The binder in this study was a nanobody, a single antibody domain that reaches its target mainly through three variable loops, the CDRs. The target was a DUF523 domain-containing protein from Ellagibacter. Both chains are numbered sequentially from their first residue.

Target sequence: MRIAVSACLLGETCRYDGRSKPCARVQELVALGHELVPICPEVTGGLPTPRTPCEIVRAPRMKGKKAHTANEHSWTILDASGADRTAAYARGAQAELARAKEAGCELAILKAKSPSCGSGEVYDGTFSGTLVPGWGIAAAAFRDAGIAVIDETADFSRLANG

Starting nanobody sequence: QVQLQESGGGLVQAGGSLRLSCAASERISSFKVVGWFRQGPGKEREFAAAILIKFDITYYADSVKGRFTISRDNDKNTVYLQMNSLKPDDTAVYYCAAVVSNKYGPRLEEDDVDYWGQGTQVTVSS

A model of the two together, with the target as the first chain:
């Protein structure tokens, strides 16, 4: 099976702090005969390593949309210094989704809680360590394209070599 | 038209075990995800466990990880929740949930669920 994987879970030092989060259970999938497609939407979107950490800032349902924009997002990506990284996140998400689709990925194992890769839970945009229900920008793009998204906390030990 | 029927609930002492069953009126392979939610007294319904049918991938809430095991039997159109080392805090109504849409992830959300069972009571006494 072809599986898109957050590159930091494979040991790549592409996280915002210049480190990795290697996950042995993800790395073992190669021994079971799966093909892993490493992705890093933030780097692919043009962000450096290291970089200031980012969180997703969601507008309250007080209508932050401007009258002259039909497709304005209900979210913004800010780094801890206040810089807007929305365009880089969006660009990287679409580029990595295109690569995953071209490779024929059926599944994505994306780093938990990441503003790009988190599935089901993300930080709330206050840089306080507070988690809320939500999806990272790339993770949501993968989900919306019909690619199954899990994180490294799932039990995938029963993926058969196929 | 899909029906999910839970069974196997009951009263058990702390440290004991129960196995819940969720019988589906359709083949298990027709679902993207089958899972279990639970609702304790005075609490909101919360995710407990899920199995992604195509991939045989399982996911558990932190509160049950290591103690609960979700599994399936395609021939019987049934999903199971084996619950070991039960605690009084596990007392809840347990609901089977099924998803047919393409929106699924490791944290199955109530809004993603297409079909619910009626629930089965599990009571863990101290």
């Amino acid at each position: 099976m072809r599986i898109a994987v957050s590159a930091c879970l494979l040991g790549e030092t592409c996280r915002y702090d210049g480190r990795s989060k290697p996950c042995a259970r993800v790395q073992e999938l190669v021994a079971l005969g799966h093909e892993l497609v490493p992705i890093c939407p933030e780097v692919t979107g043009g962000l450096p390593t290291p970089r200031t950490p980012c969180e997703i800032v969601r507008a309250p349902r007080m209508k932050g949309k401007k009258a002259h924009t039909a497709n304005e997002h209900s979210w913004t990506i800010l780094d801890a210094s206040g810089a807007d990284r929305t365009a880089a996140y969006a660009r990287g998400a679409q580029a990595e989704l295109a690569r995953a689709k071209e490779a024929g990925c059926e599944l994505a194992i994306l780093k938990a809680k990441s503003p790009s890769c988190g599935s089901g839970e993300v930080y709330d945009g206050t840089f306080s360590g507070t988690l809320v229900p939500g999806w990272g920008i790339a993770a949501a793009a993968f989900r919306d394209a019909g690619i199954a998204v899990i994180d490294e906390t799932a039990d995938f030990s029963r993926l058969a070599n196929g | 038209q899909v029906q999910l029927q839970e069974s196997g609930g009951g009263l058990v002492q702390a440290g004991g075990s129960l196995r819940l069953s969720c019988a589906a009126s359709e083949r298990i392979s027709s679902f993207k995800v089958v899972g279990w939610f639970r609702q304790g007294p005075g609490k909101e319904r919360e995710f407990a466990a899920a199995i992604l049918i195509k991939f045989d991938i399982t996911y558990y809430a932190d509160s049950v990880k290591g103690r609960f095991t979700i599994s399936r039997d395609n021939d019987k159109n049934t999903v199971y929740l084996q619950m070991n080392s039960l605690k009084p805090d596990d007392t809840a109504v347990y609901y089977c949930a099924a998803v047919v849409s393409n929106k699924y992830g490791p944290r199955l959300e109530e809004d993603d669920v297409d079909y619910w069972g009626q629930g089965t009571q599990v009571t863990v006494s101290s």

In the starting model, CDR2 did most of the work. F55 lay against the target's M1, E106, L107 and A148, while I57 sat among L107, I150, F156 and L159. Around this greasy center, K54 formed a salt bridge with E106, D56 formed another with R158, T58 shared a backbone-to-backbone hydrogen bond with D155, and Y59 rested on A154. CDR3 covered the neighboring surface: Y104 touched A148, P106 met S119 and I150, and R107 leaned on G120. Structures and outcomes alike were computed, the effect of each change being inferred from how favorably a structure prediction model judged the interface; nothing was measured. Each variant below was compared with the parent sequence, meaning the best design up to that point.

The first variant combined F55D, Y59H and E109T. In the parent sequence, F55 covered M1, E106, L107 and A148, Y59 rested on A154, and E109, in CDR3, made slight contact with G120 and P133. The predicted effect of the three edits on binding was strongly unfavorable, and the parent sequence was kept. The model found no reliable placement for the variant, so its new contacts cannot be read. Placing a negative charge at 55, beside the target's own E106 and several nonpolar residues, probably hurt, but the three edits cannot be separated.

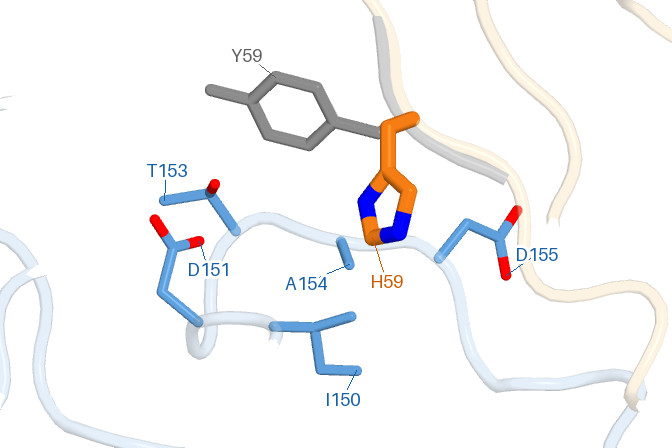
Close-up of Y59H, laid onto the earlier design's pose, with the old side chain in gray, the new one in orange and target residues I150, D151, T153, A154 and D155 in blue. Here and below, any dashes link polar atoms that lie close in one sampled model; the description keeps to bonds found in a majority of the models.

The next variant carried L52T. L52, in CDR2, made only a light contact with the target's I150. Here the takeaway was that binding was predicted to deteriorate, and the parent sequence stood. T52 kept no steady contact with the target. Threonine is shorter and more polar than leucine, which may have left I150 less well covered.

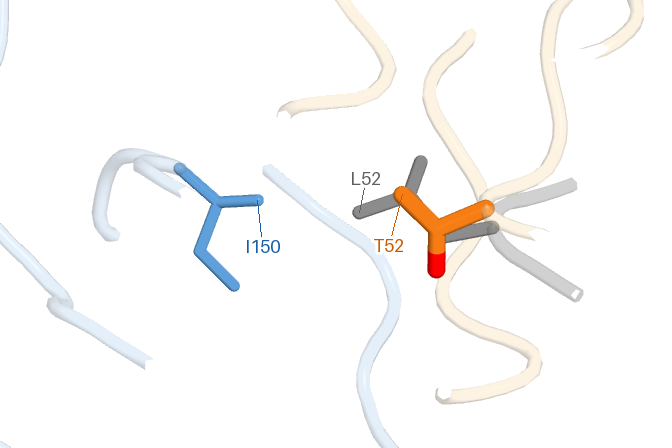
Close-up of L52T beside target residue I150.

Y104G was tried next. Y104, in CDR3, had rested on the target's A148. The binder carrying Y104G was predicted to outperform the parent sequence in binding the target, and the edit was carried forward. G104 only grazed W135, while F55 gained a contact with L159. Removing the bulky ring may have let the neighboring loops settle more closely, though the contacts alone do not prove it.

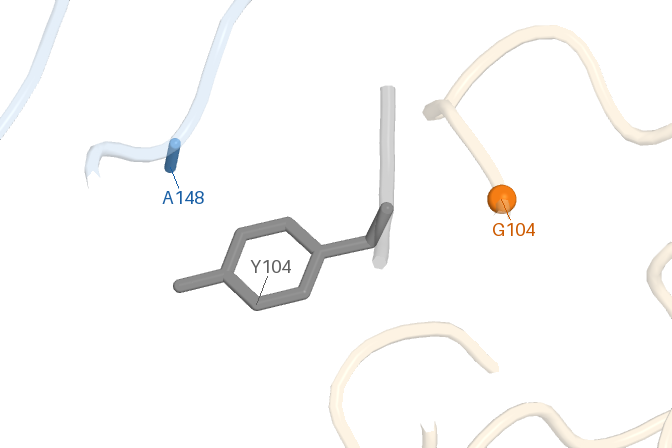
Close-up of Y104G near target residue A148.

The following variant joined L52W, F55N and R107S. L52 lightly touched I150; F55 now covered M1, E106, L107, A148 and L159; and R107, in CDR3, lightly touched S119 and E121. In silico, the variant's affinity declined sharply relative to the parent sequence, which was retained. No dependable placement emerged. Polar asparagine is a poor match for the largely nonpolar surface under F55, a likely contributor, although the blame cannot be divided among the three edits.

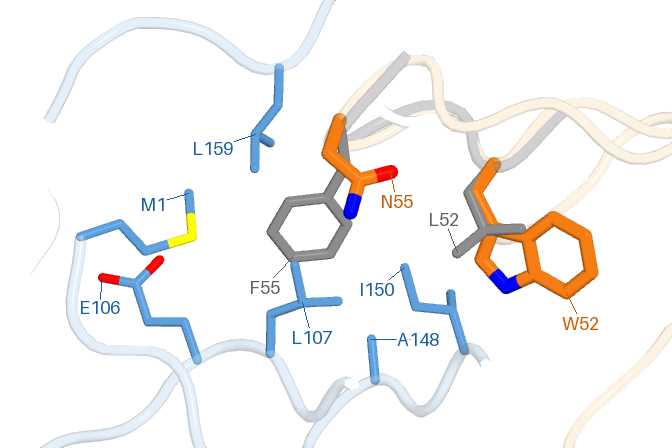
Close-up of F55N and L52W, laid onto the earlier design's pose, with target residues M1, E106, L107, A148, I150 and L159.

I57R was then tested alone. I57, in CDR2, sat against the target's L107, I150 and F156. The computed result suggested much poorer binding to the target, and the edit was dropped. The model could not place this variant with confidence. The likely reason is that a long, charged side chain replaced a greasy one facing nonpolar neighbors.

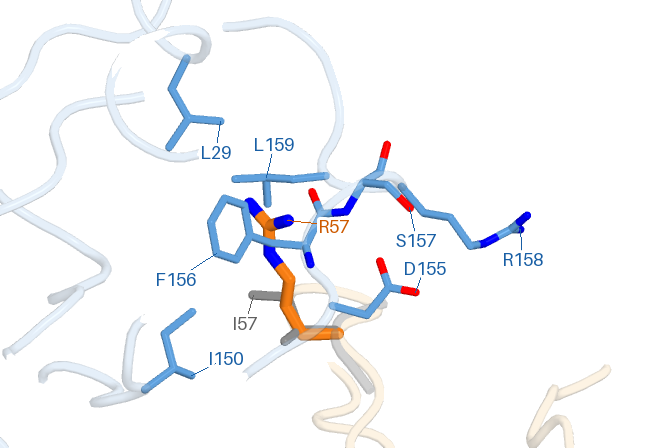
Close-up of I57R, laid onto the earlier design's pose, with target residues L29, I150, D155, F156, S157, R158 and L159.

Y59R came next, also alone. By this stage Y59, in CDR2, touched I150, D151 and A154 and made hydrogen bonds to both the side chain and the backbone of D151. The edit's predicted effect on binding was severely unfavorable, and the parent sequence remained in place. Again the variant had no trustworthy placement. Arginine's positive charge might have been expected to suit the acidic D151, but it evidently did not make up for the lost tyrosine, which had offered an aromatic ring and a hydroxyl group together.

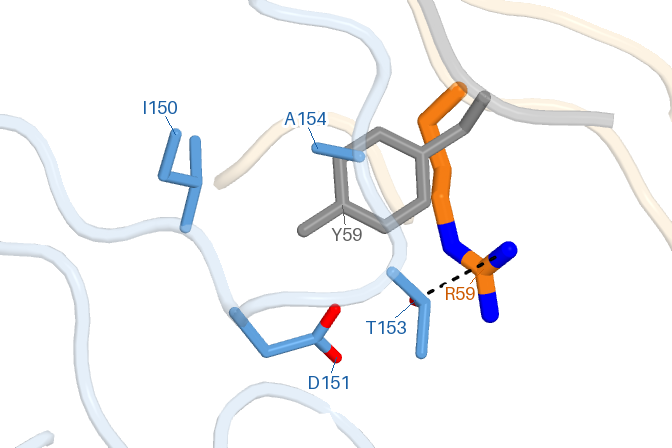
Close-up of Y59R with target residues I150, D151, T153 and A154.

R107K exchanged one positively charged residue for another. R107 had made slight contact with the target's S119 and E121. The takeaway was that predicted binding held about steady, and the edit was not carried forward. K107 formed a salt bridge with E121. Since the positive charge was preserved, the new pairing may have added little to what arginine already supplied.

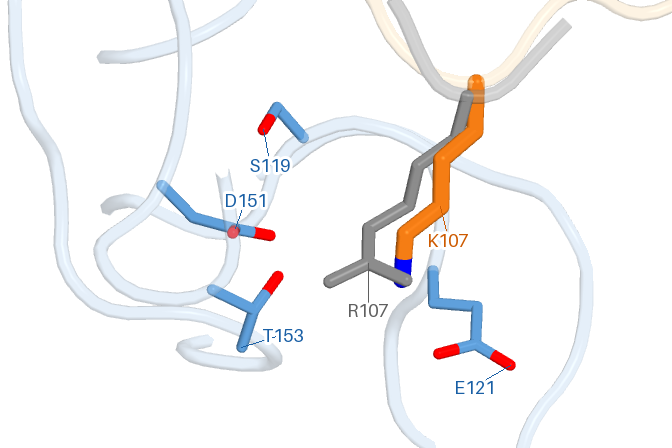
Close-up of R107K with target residues S119, E121, D151 and T153.

L52I revisited the position where L52 lightly touched I150. The binder carrying it was predicted to roughly match the parent sequence in binding the target, which was left unchanged. I52 kept the same light contact, as might be expected from a side chain of equal size and similar greasiness. Elsewhere, the salt bridge between the binder's K54 and the target's E106 disappeared without an evident predicted cost.

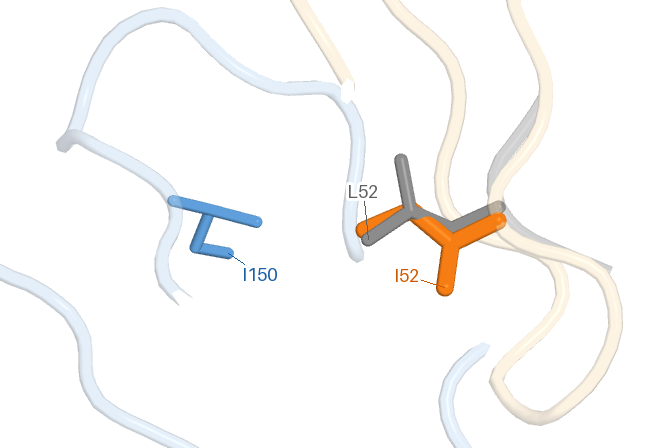
Close-up of L52I beside target residue I150.

E109H altered the CDR3 residue that had made slight contact with the target's G120 and P133. In silico, the variant's affinity improved over the parent sequence, and H109 was carried forward. The histidine settled against P133, although K54 again lost its salt bridge with E106. A ring in place of a negatively charged chain probably suited the nonpolar proline better.

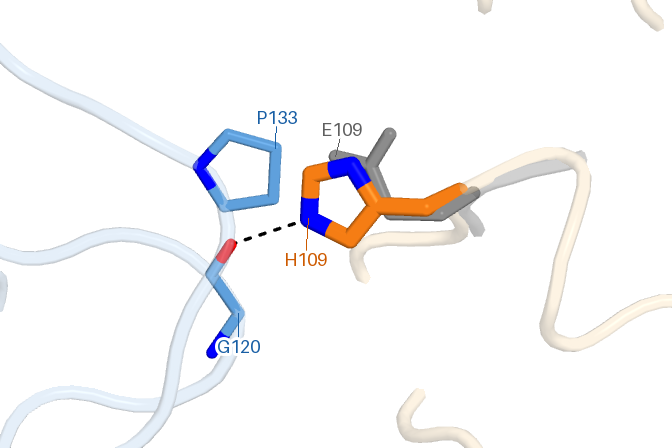
Close-up of E109H with target residues G120 and P133.

F55I tested the center of CDR2 by itself. F55 was in contact with the target's M1, E106, L107, A148 and L159. The computed result suggested far poorer binding to the target, and F55 was retained. No reliable placement was found for the variant. Isoleucine is also nonpolar, so greasiness alone appears not to have been enough; the size and aromatic character of phenylalanine probably mattered.

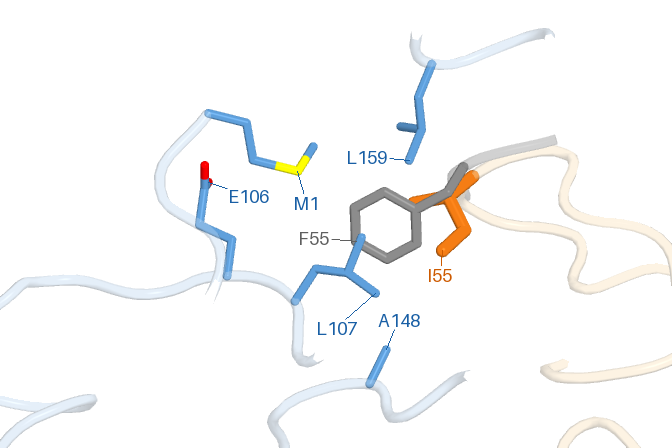
Close-up of F55I with target residues M1, E106, L107, A148 and L159.

The next variant combined I57V, K103Q and L108P. I57 rested on L107, I150 and F156; K103, in CDR3, lightly touched R143; and L108, also in CDR3, had no steady contact with the target. The predicted effect of the set on binding was favorable, and all three edits were carried forward. V57 kept I150 and F156 but gave up L107. The backbone of Q103 formed a hydrogen bond to W135, and the backbone of I70, in the framework, formed one to R158. P108 still had no steady contact, and F55 lost its touch on E106. Replacing K103 removed a positive charge near the target's R143, which may have helped, but the gain cannot be assigned to any one edit.

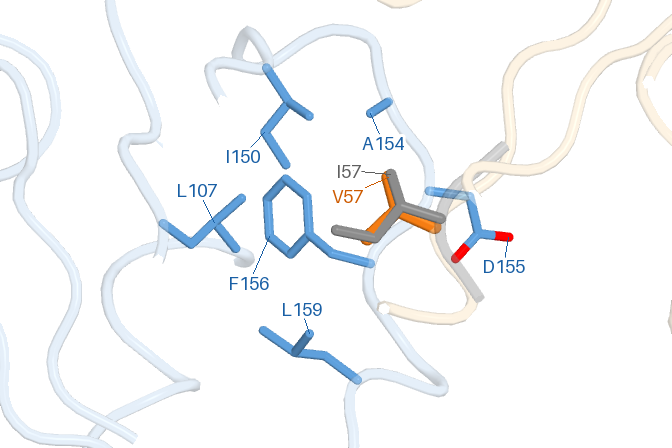
Close-up of I57V with target residues L107, I150, A154, D155, F156 and L159.

V100S changed a CDR3 residue with no steady contact with the target. The takeaway was that predicted binding held about steady, and the parent sequence was kept. S100 made no steady contact either, so a change from nonpolar to polar had little at the interface to disturb.

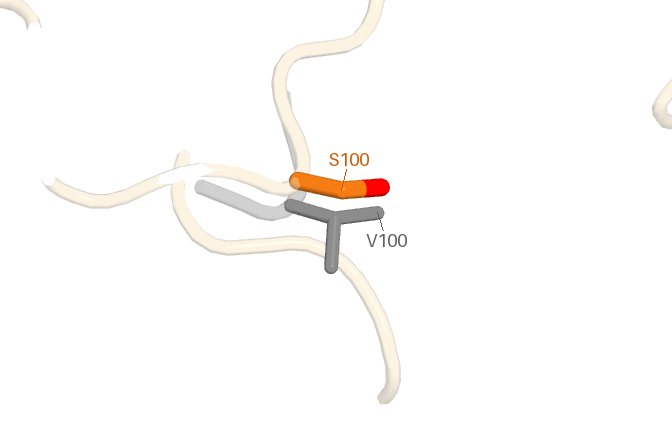
Close-up of V100S, with no target residue close enough to be drawn.

Another variant joined D56L, Y59N and G104I. D56 held its salt bridge with R158, Y59 rested on D151 and A154 and kept both hydrogen bonds to D151, and G104 grazed W135. The binder carrying all three was predicted to fall far short of the parent sequence in binding the target, and none was adopted. L56 still touched R158 but could not pair with its charge; N59 kept only A154; I104 still grazed W135. The whole binder also shifted, and contacts from I70 to R158 and from N102, in CDR3, to R143 were lost. The missing charge and aromatic ring plausibly contributed, in shares that cannot be known.

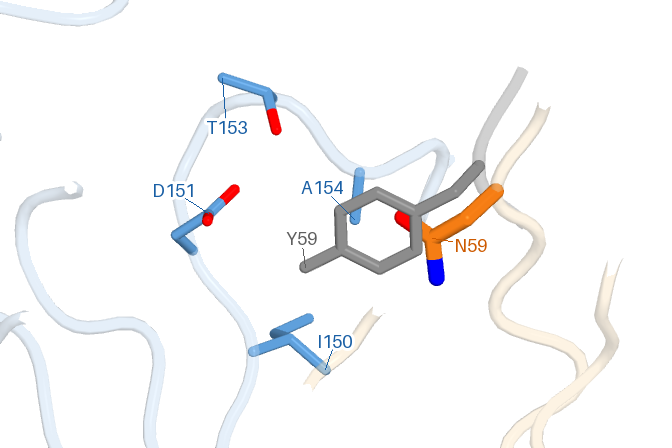
Close-up of Y59N with target residues I150, D151, T153 and A154.

T58Y altered the CDR2 residue that shared a backbone-to-backbone hydrogen bond with D155. In silico, the variant's affinity was about on par with the parent sequence, which stayed in place. Y58 preserved that bond, as a side-chain change can, and its larger ring reached R158. Meanwhile D56 lost its salt bridge with R158, and I70 its hydrogen bond to the same residue. The gain and the losses may have roughly offset one another.

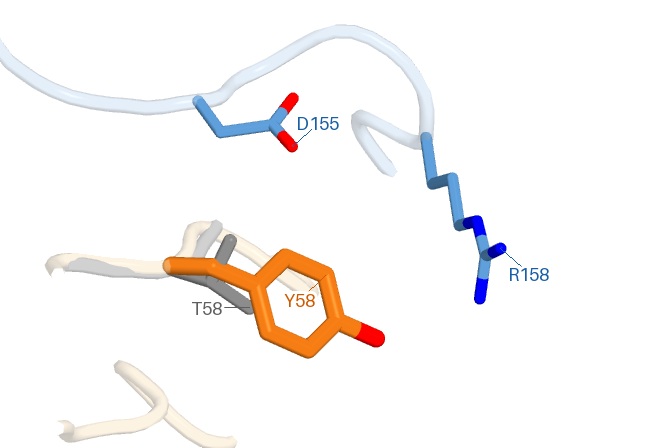
Close-up of T58Y with target residues D155 and R158.

The following variant brought together D56S, T58I and G104D. D56 paired with R158, T58 shared its backbone hydrogen bond with D155, and G104 grazed W135. The computed result suggested much poorer binding to the target, and the set was rejected. S56 still touched R158 but, being uncharged, formed no salt bridge; I58 kept its backbone bond; D104 gained a salt bridge with the target's K66. Against that gain, V57 lost F156, I70 lost its bond to R158, and N102 lost its hydrogen bond to the backbone of R143. One new charge pair apparently did not compensate, though no single edit can be held responsible.

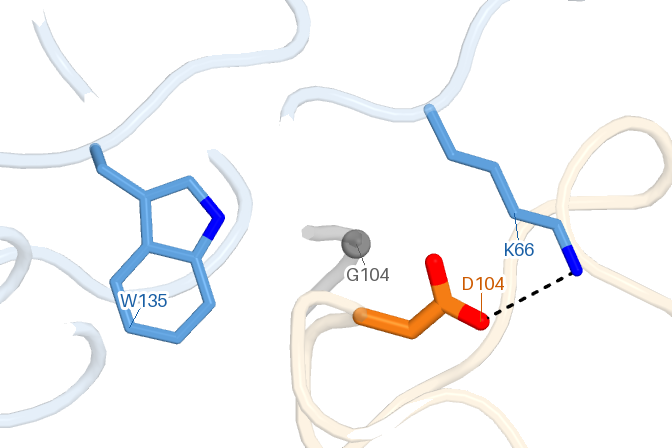
Close-up of G104D with target residues K66 and W135.

A further variant combined F55N, G105K and P106I. F55 covered M1, L107, A148 and L159; G105, in CDR3, lightly touched S119, G120 and W135; and P106 rested on S119 and I150. The predicted effect on binding was strongly unfavorable, and the parent sequence was unchanged. The model offered no confident placement. Polar N55 again faced a mostly nonpolar surface, a probable part of the problem, but the CDR3 edits may have contributed too.

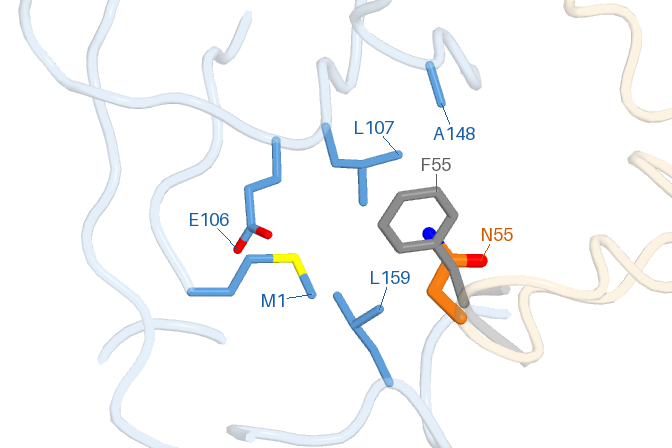
Close-up of F55N, laid onto the earlier design's pose, with target residues M1, E106, L107, A148 and L159.

The best design overall was therefore the starting nanobody with Y104G, E109H, I57V, K103Q and L108P. It was predicted to bind far better than the start.

Final nanobody sequence: QVQLQESGGGLVQAGGSLRLSCAASERISSFKVVGWFRQGPGKEREFAAAILIKFDVTYYADSVKGRFTISRDNDKNTVYLQMNSLKPDDTAVYYCAAVVSNQGGPRPHEDDVDYWGQGTQVTVSS

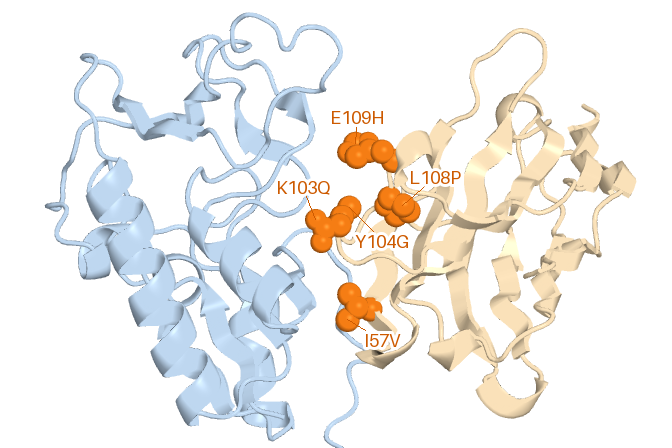
The whole final complex, with the target in pale blue, the binder in pale orange and the side chains that differ from the start shown as orange spheres.

What this target appears to want, as far as the predictions go, is a greasy CDR2 center framed by well-placed polar contacts. Position 55 favors phenylalanine: isoleucine alone was predicted to be much worse, and the variants containing aspartate or asparagine also fared badly. Position 57 favors a compact nonpolar residue against I150 and F156; valine was accepted within an improving set, while arginine was strongly disfavored. Position 52 has a smaller role, with leucine or isoleucine preferred to threonine.

Position 59 favors tyrosine, which combines a ring near A154 with hydrogen bonds to D151. Arginine failed there alone, and histidine and asparagine failed only in company. At 56, aspartate suits the positive R158, but the case for it is less certain: its replacements were tested only in sets, and T58Y lost the salt bridge without a clear predicted penalty. Position 58 contributes through its backbone and tolerated tyrosine.

In CDR3, the predictions favor glycine over tyrosine at 104 and histidine over glutamate at 109, near P133. P106 covers S119 and I150, but its replacement was never tested alone. A positive charge at 107 can face E121, with lysine and arginine about equal. The clearest things to avoid are polar or charged side chains against the nonpolar patch around L107, A148, I150 and F156, and the assumption that a new salt bridge will repay contacts lost elsewhere.